# Fifteen questions put to a nanobody's binding loops

Target, Nudix hydrolase domain-containing protein from a Planctomycetota bacterium: MNAYKDPAGFGELGLRHEVNVFVFRVADDGIEYLLLQPNPQHDGVWRPVVHPVHLNEDLDHAALRGVREETGISRPFDLIRAEAAPLQEVGDLQLVGWPFAFQVRNPQCAIQDDGQFADIVWQRFDDALQIVTNELHRQNLLQLHLKLVA

Starting nanobody, numbered sequentially along the chain: DVQLVESGGGLVQPGGSLRLSCAASGRTFSDSVMGWFRQAPGKEREFVVAINRFGNTEDAVSLEGRFTISRDNAKNTVYLQINSLRPEDTAVYYCASGKRVVLPLVIKEEQVAYWGQGTLVTVSS

Folding the sequences together gives this model.
Amino acid sequence: MNAYKDPAGFGELGLRHEVNVFVFRVADDGIEYLLLQPNPQHDGVWRPVVHPVHLNEDLDHAALRGVREETGISRPFDLIRAEAAPLQEVGDLQLVGWPFAFQVRNPQCAIQDDGQFADIVWQRFDDALQIVTNELHRQNLLQLHLKLVA
Amino acid sequence: DVQLVESGGGLVQPGGSLRLSCAASGRTFSDSVMGWFRQAPGKEREFVVAINRFGNTEDAVSLEGRFTISRDNAKNTVYLQINSLRPEDTAVYYCASGKRVVLPLVIKEEQVAYWGQGTLVTVSS
């Protein structure tokens, strides 16, 4: 397991790192992804678990922390990182989205979001790709899905 | 590099049990998917069971749950418990280390990075 750390992160003005964690379960007819809709005062756009990577934080640790904080789930069946981390320009900033797939141990697990989200759904890949509109998240979903079904 | 050394093979009677061990050396043991394959006389080598870094396991469905894998990261060792042994379980059993394969949790033979030398299990009628 190789955790990516940006040893030059302090010298790269305008660069931010986040994890994009697609929590998934294996259902009877395939893979379903957990999608989260923030409350309307935050735009209401469907997304995976998205969390900033803290200074000197291991990427796996950030992914696990993000899932715990947004869903209450602490221990995965497995945690998978894809090879590429796409970069997106957001205003004057560059954002790196580190792609993770987090498999739940129990497909029927309860999601404990403490009221953070207006809605939470499990969706098959095709449907998930339709409702996730952020291009960086879409790239990461596709990359991870292809890895999971290879 | 990783070296895998199996032990625990031998002659057993039908209905008996056997525990195989695979001692691993090398830096990457705790990050690897570990597993067991077997090769019966005249047959192709086949997947038996795997365990990932989080301790979760997957076995070949045809083995009816008679094969249980475990790992002890402190000892860098993987175990295979074989219960209710049958003559058709006679095979050379290989420990393997490979890339993560998430669905299903299976090490494909072409993705095995390191093989053990194998240990023979003979189930006599």
């Amino acid at each position: 397991m190789n955790a990516y750390k940006d040893p030059a992160g302090f010298g790269e003005l305008g660069l931010r790192h986040e994890v994009n964690v697609f929590v998934f379960r294996v259902a009877d007819d395939g893979i379903e992804y957990l999608l989260l809709q923030p409350n309307p005062q935050h735009d209401g756009v469907w997304r995976p678990v998205v969390h900033p990577v803290h200074l000197n934080e291991d990427l796996d640790h950030a992914a696990l922390r993000g899932v715990r904080e947004e869903t209450g789930i602490s221990r995965p069946f497995d945690l998978i990182r894809a090879e590429a981390a796409p970069l997106q320009e957001v205003g004057d900033l560059q954002l790196v989205g580190w792609p993770f797939a987090f498999q739940v141990r129990n497909p029927q697990c309860a999601i404990q979001d403490d009221g953070q989200f207006a809605d939470i759904v499990w969706q098959r890949f095709d449907d998930a790709l339709q409702i996730v509109t952020n291009e960086l998240h879409r790239q990461n979903l596709l990359q991870l899905h292809l890895k999971l079904v290879a | 590099d990783v070296q895998l050394v199996e032990s625990g093979g031998g002659l057993v009677q039908p209905g008996g049990s056997l525990r195989l061990s695979c001692a691993a050396s090398g830096r990457t043991f705790s990050d690897s998917v570990m597993g067991w394959f077997r090769q019966a006389p005249g047959k192709e080598r086949e997947f038996v069971v795997a365990i990932n870094r989080f301790g979760n396991t997957e076995d070949a469905v045809s083995l009816e749950g008679r094969f249980t894998i475990s790992r002890d990261n402190a000892k860098n060792t993987v175990y295979l418990q074989i219960n209710s042994l049958r003559p058709e379980d006679t095979a050379v059993y290989y420990c393997a280390s490979g890339k993560r394969v998430v669905l299903p949790l299976v090490i494909k033979e072409e993705q095995v990075a390191y093989w053990g030398q194998g240990t023979l299990v003979t189930v006599s009628s």

All structures and outcomes here are computed, not measured: each mutation's effect is inferred from how a structure prediction model rates the interface.

## R100K with L103H

Problem: The starting design is the first reference. In its CDR3, R100K keeps a positive charge, while L103H swaps a greasy side chain for a more polar ring. Can the loop absorb both?

Solution: The pair is predicted to be deleterious, so the reference stays. Arg100 only grazes the target's Asp78 and Ile80, whereas Leu103 rests against its Phe24 and Ile31. The mutant is no longer placed with confidence, so its new contacts can't be read. Histidine probably suits that greasy patch less well than leucine, though the two mutations aren't separated.

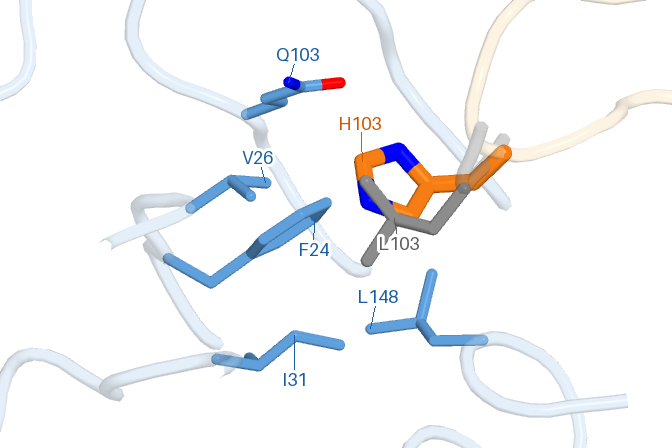
L103H in close-up, with the old side chain gray, the new one orange and the target's Phe24, Val26, Ile31, Gln103 and Leu148 blue. The close-ups each come from a single predicted structure, whose polar contacts are dashed; the description keeps to bonds found in a majority of the models.

## P104N with A113D

Problem: Two more CDR3 positions change. P104N replaces a rigid residue with a polar one, and A113D adds a negative charge. What might they do?

Solution: This mutant is predicted to be beneficial and becomes the new reference, carrying both mutations forward. Yet neither position holds a steady target contact before or after, and nearby Leu103 even loses its packing on the target's Phe24. The contacts don't explain the gain, and nothing shows which mutation matters.

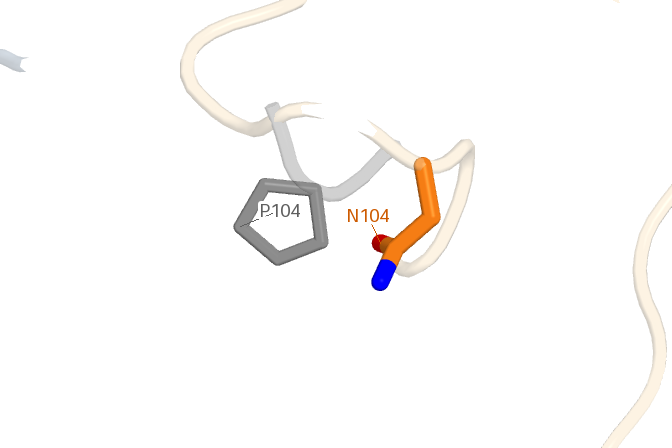
P104N in close-up, with no target residue near enough to be drawn.

## V102I with Q111K

Problem: Still in CDR3, V102I adds a little greasy bulk and Q111K adds a positive charge. Does either register?

Solution: Together they are predicted to be neutral, and the reference is kept without them. Neither residue steadily touches the target in either version, which fits the lack of effect.

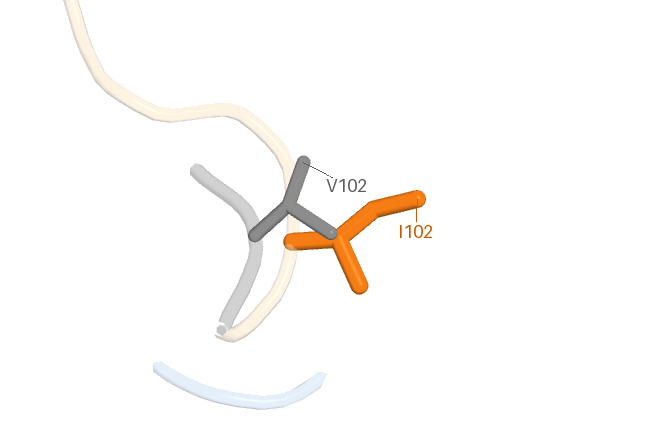
V102I in close-up, with no target residue near enough to be drawn.

## R53L with N56V and V101A

Problem: In CDR2, R53L removes a charge and N56V removes a polar amide. In CDR3, V101A trims a small greasy side chain. Can CDR2 do its work with grease alone?

Solution: Predicted affinity is far lower, and the reference stands. Its Arg53 forms a salt bridge with the target's Asp60 and a hydrogen bond to the backbone of Leu79. The Asn56 side chain bonds to the backbone of Pro76 and Phe77 and to Arg105, and also packs on Phe77. Val101 merely brushes Leu148. The mutant has no dependable placement. Leucine and valine side chains can't supply the lost charge or hydrogen bonds, a likely reason for the drop.

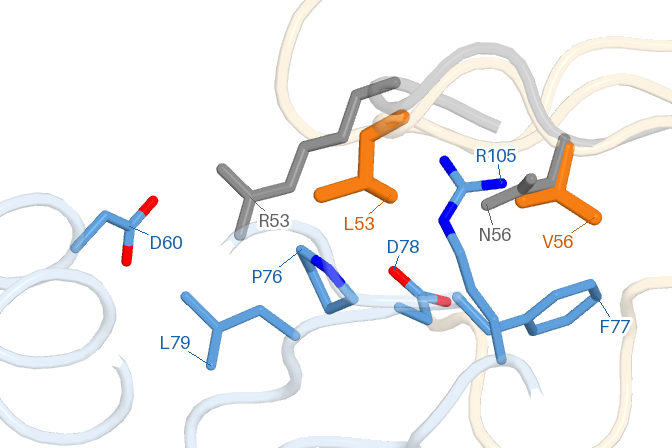
N56V and R53L laid onto the earlier design's pose, near the target's Asp60, Pro76, Phe77, Asp78, Leu79 and Arg105.

## D31L with F54V

Problem: D31L turns an acid in CDR1 into a greasy residue, and F54V shrinks an aromatic side chain in CDR2. Is staying greasy at position 54 enough?

Solution: The mutant is predicted to be severely damaging and is set aside. In the reference, Asp31 has only light contact with the target's Leu79, Arg81 and Lys147. Phe54 covers Pro76, Asp78 and Leu79, and its backbone hydrogen-bonds to Arg75. With the binding pose now uncertain, the likeliest loss is the broad aromatic surface that valine lacks, but D31L may contribute.

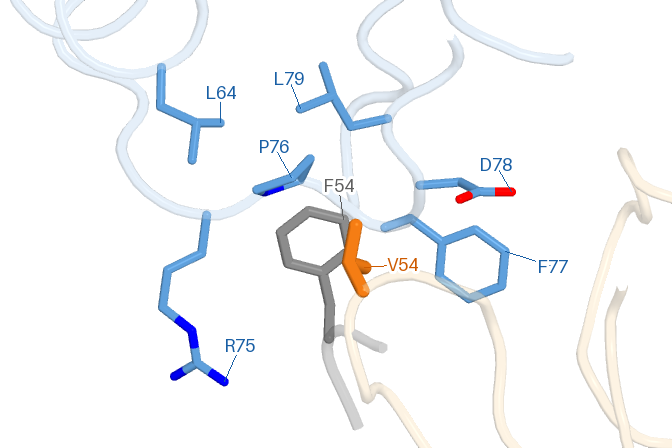
F54V in close-up, near the target's Leu64, Arg75, Pro76, Phe77, Asp78 and Leu79.

## N56L with R100G and L105F

Problem: N56L gives up an amide in CDR2. In CDR3, R100G strips away a whole side chain, and L105F makes a greasy one larger and aromatic. What survives?

Solution: Very little: the combination is predicted to be strongly deleterious, and the reference remains. There, Asn56 makes the hydrogen bonds already described, Arg100 packs on and forms a salt bridge with the target's Asp78 while hydrogen-bonding to Gln103, and Leu105 packs on Phe77. None of these contacts can be confirmed in the mutant. Lost polar and charged partners offer a plausible reason, but no single mutation can be blamed.

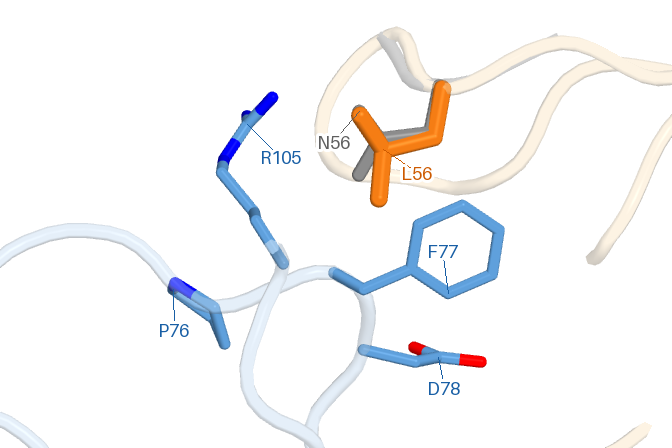
N56L laid onto the earlier design's pose, near the target's Pro76, Phe77, Asp78 and Arg105.

## N52S with R100P

Problem: N52S, in CDR2, exchanges one polar side chain for a shorter one. R100P, in CDR3, trades a long charged side chain for a rigid ring. Is being polar at 52 sufficient?

Solution: Not in this company, since predicted affinity falls far below that of the reference, which is retained. Asn52's side chain hydrogen-bonds to the backbone of the target's Phe77, and Arg100 engages Asp78 and Gln103. The model can't settle the mutant at the site. Proline has no charge to offer Asp78, and serine may be too short to replace asparagine.

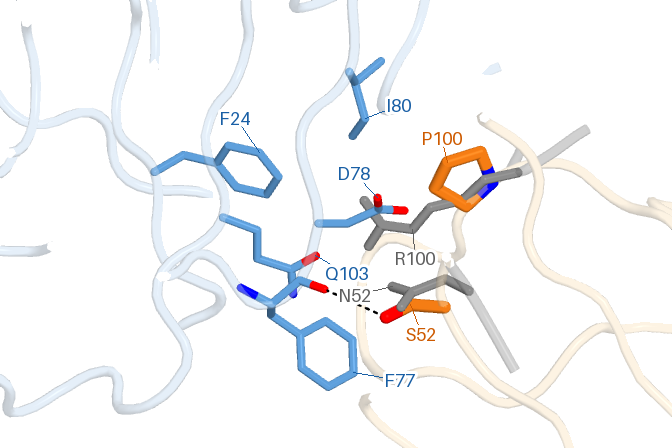
R100P and N52S in close-up, near the target's Phe24, Phe77, Asp78, Ile80 and Gln103.

## R53Y with L103T

Problem: R53Y replaces a charge in CDR2 with a large aromatic ring, and L103T makes a CDR3 side chain smaller and more polar. Can size stand in for charge?

Solution: The mutant is predicted to be deleterious, though not drastically, and the reference holds. Here the contacts remain readable. Tyr53 finds no steady partner where Arg53 had the target's Asp60 and Leu79. Thr103 still packs on Val26 but loses Ile31. Tyrosine's lack of positive charge and threonine's smaller greasy surface both fit the decline.

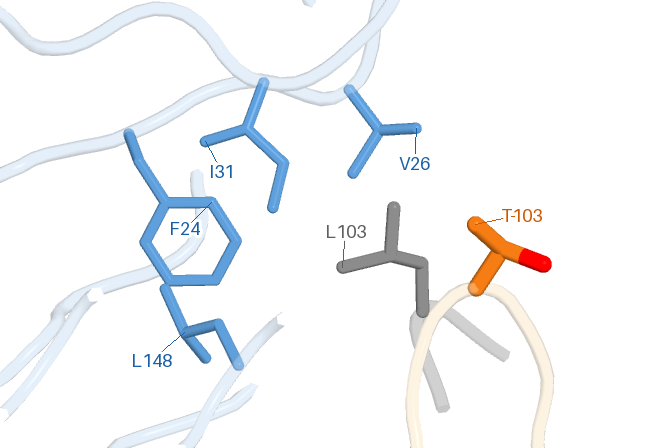
L103T in close-up, near the target's Phe24, Val26, Ile31 and Leu148.

## F54E with V101D

Problem: Both mutations put an acid where a greasy side chain was, F54E in CDR2 and V101D in CDR3. How does this surface receive negative charge?

Solution: Badly: the pair is predicted to be highly damaging, and the reference is unchanged. Phe54 had packed on the target's Pro76, Asp78 and Leu79, while Val101 only skimmed Leu148. The mutant's pose is unreliable. Glutamate brings charge instead of aromatic surface, and beside Asp78 that charge is probably unwelcome.

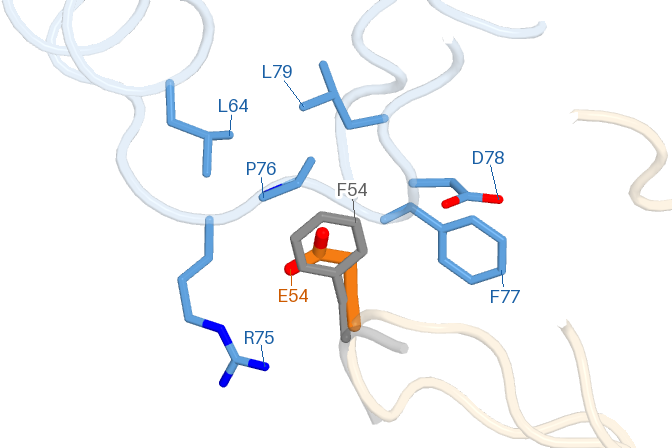
F54E laid onto the earlier design's pose, near the target's Leu64, Arg75, Pro76, Phe77, Asp78 and Leu79.

## R53D with L103V

Problem: R53D reverses a charge in CDR2, while L103V makes a modest trim in CDR3. Which should worry us more?

Solution: The two are predicted to be profoundly deleterious together, and the reference survives. Arg53 had paired with the target's Asp60, and Leu103 had packed on Val26 and Ile31; neither arrangement is recovered with confidence. An aspartate facing Asp60 would be expected to repel it, which makes R53D the stronger suspect, though not a proven one.

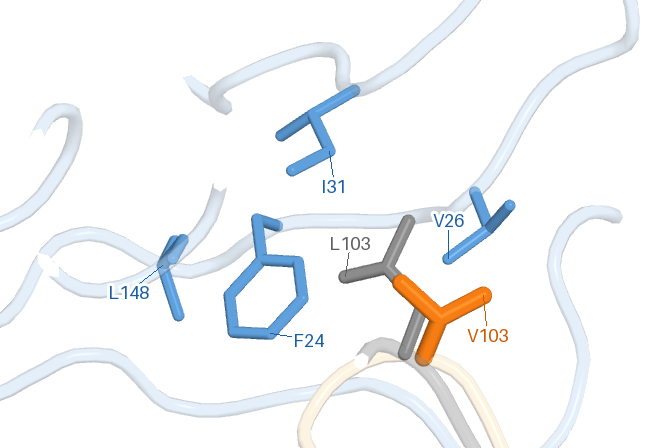
L103V in close-up, near the target's Phe24, Val26, Ile31 and Leu148.

## N52S with F54S

Problem: Two CDR2 residues become serine. N52S stays polar, and F54S loses an aromatic ring. Can small and polar do both jobs?

Solution: Predicted affinity is much lower, so the reference goes on as before. It had used Asn52 to bond to the backbone of the target's Phe77 and Phe54 to cover Pro76, Asp78 and Leu79. No trustworthy pose replaces them. Serine offers almost none of phenylalanine's greasy surface, a reasonable but unisolated explanation.

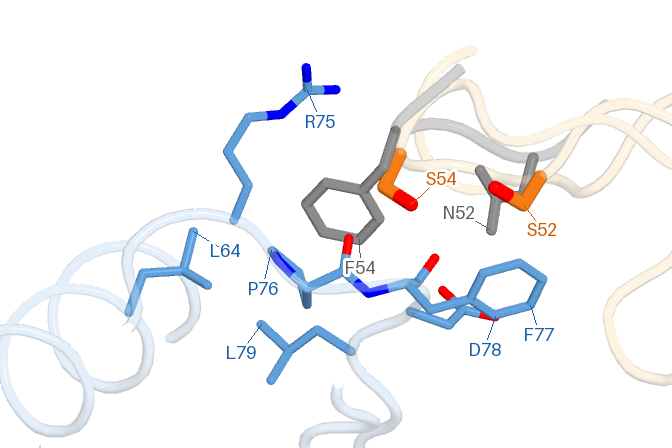
F54S and N52S laid onto the earlier design's pose, near the target's Leu64, Arg75, Pro76, Phe77, Asp78 and Leu79.

## N52K with N56G and L103R

Problem: In CDR2, N52K adds charge and N56G deletes a side chain. In CDR3, L103R puts a charge in place of grease. Does added positive charge help?

Solution: No, the mutant is predicted to be heavily damaging and is not adopted. The reference relies on Asn52 and Asn56 for hydrogen bonds to the target, and on Leu103 for packing against Val26 and Ile31. All three become unreadable. Glycine has no side chain to bond with, and arginine's charge suits a greasy patch poorly, so several losses may add up.

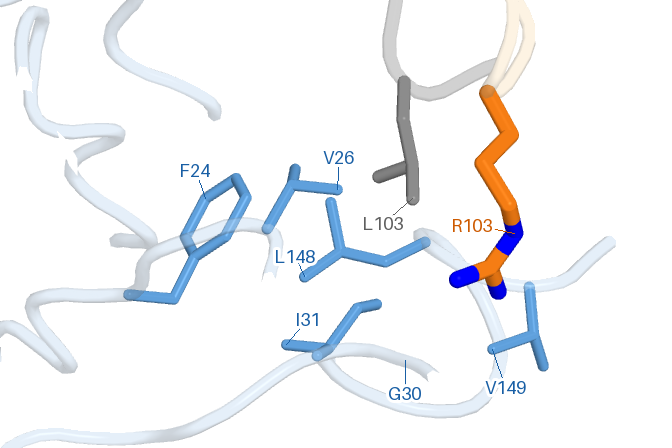
L103R laid onto the earlier design's pose, near the target's Phe24, Val26, Gly30, Ile31, Leu148 and Val149.

## S32N with G98A and V102I

Problem: S32N enlarges a polar side chain in CDR1. In CDR3, G98A adds a methyl group and V102I returns, now with new partners. What can such mild mutations achieve?

Solution: The trio is predicted to be greatly advantageous and becomes the new reference, with all three mutations carried forward. None of these residues steadily touches the target, before or after. Nearby, however, Leu103 regains packing on the target's Phe24, and its backbone gains a hydrogen bond to Gln103. Why is left open by the contacts. V102I was neutral alongside Q111K, but that doesn't settle its share here.

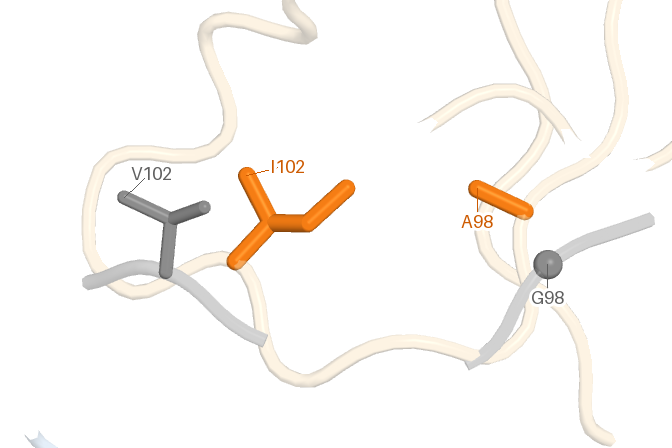
V102I and G98A in close-up, with no target residue near enough to be drawn.

## L103P with L105F

Problem: Two CDR3 leucines change, L103P to a compact, rigid ring and L105F to a larger aromatic one. Will any greasy residue do?

Solution: Apparently not, as the mutant is predicted to be very deleterious and the reference is kept. Its Leu103 packs on the target's Phe24, Val26 and Ile31 and bonds through its backbone to Gln103, while Leu105 packs on Phe77. The mutant's placement is too uncertain to show what remains. Proline's different shape may fit poorly, but L105F could share the blame.

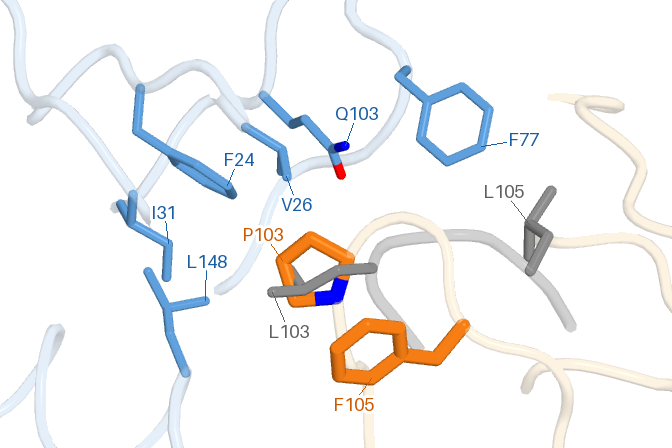
L103P and L105F in close-up, near the target's Phe24, Val26, Ile31, Phe77, Gln103 and Leu148.

## R53A with F54I and L103T

Problem: R53A removes a charge and F54I an aromatic ring, both in CDR2. L103T again makes the CDR3 residue more polar. Can the interface bear all three?

Solution: Predicted affinity drops steeply, and the reference stays. Arg53 had held the target's Asp60 and the backbone of Leu79, Phe54 had covered Pro76, Asp78 and Leu79, and Leu103 had filled its greasy patch. No confident arrangement follows. Alanine can't form the salt bridge, which is one likely cause among three.

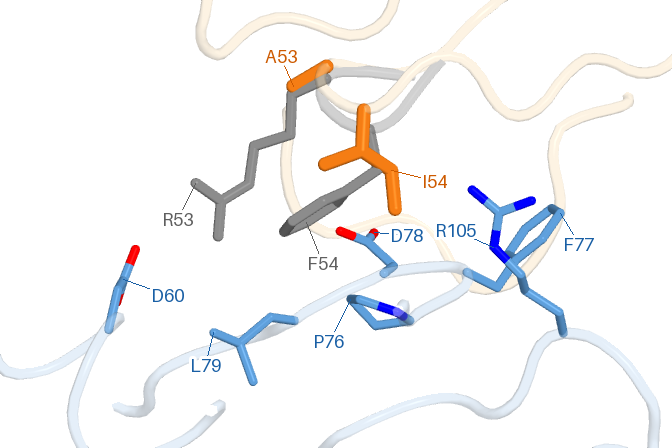
F54I and R53A laid onto the earlier design's pose, near the target's Asp60, Pro76, Phe77, Asp78, Leu79 and Arg105.

## The overall best

The best design carries P104N, A113D, S32N, G98A and V102I, and its predicted affinity is far higher than the starting design's. The model is moderately confident in its interface.

Final sequence: DVQLVESGGGLVQPGGSLRLSCAASGRTFSDNVMGWFRQAPGKEREFVVAINRFGNTEDAVSLEGRFTISRDNAKNTVYLQINSLRPEDTAVYYCASAKRVILNLVIKEEQVDYWGQGTLVTVSS

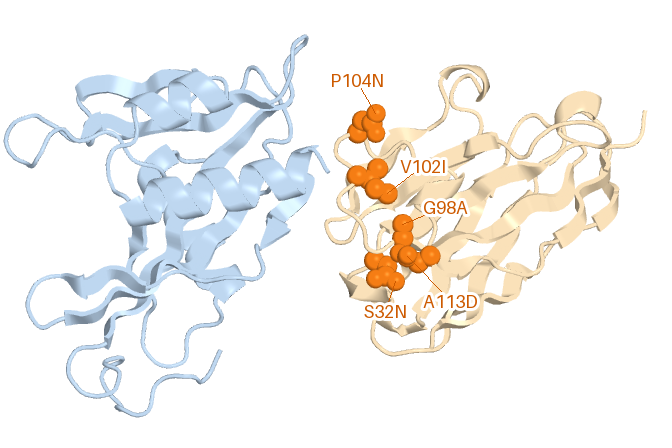
The whole final complex, with the target pale blue, the binder pale orange and the side chains that differ from the start shown as orange spheres.

## What this target wants from a binder

The predictions favor a CDR2 that keeps four residues. Position 53 wants a positive charge for the target's Asp60; leucine, tyrosine, aspartate and alanine all appeared in losing mutants. Position 54 wants a broad aromatic side chain over Pro76, Asp78 and Leu79, where valine, isoleucine, serine and glutamate all fared badly. Positions 52 and 56 favor asparagine, whose side chains reach the backbone around Phe77.

In CDR3, position 103 favors leucine against Phe24, Val26 and Ile31; polar, charged, smaller and rigid replacements all sat in losing mutants. Leucine also looks the safer choice at 105, and a small greasy residue at 101. Arg100 is less certain: its replacements lost, yet the final interface shows no steady contact for it.

These mutations always came in company, so each preference is a pattern, not an isolated effect. What the predictions advise against is stripping charge, amides or greasy surface from the contact residues. Both gains came from positions that don't touch the target, so those are worth exploring, even though the contacts don't say why they help.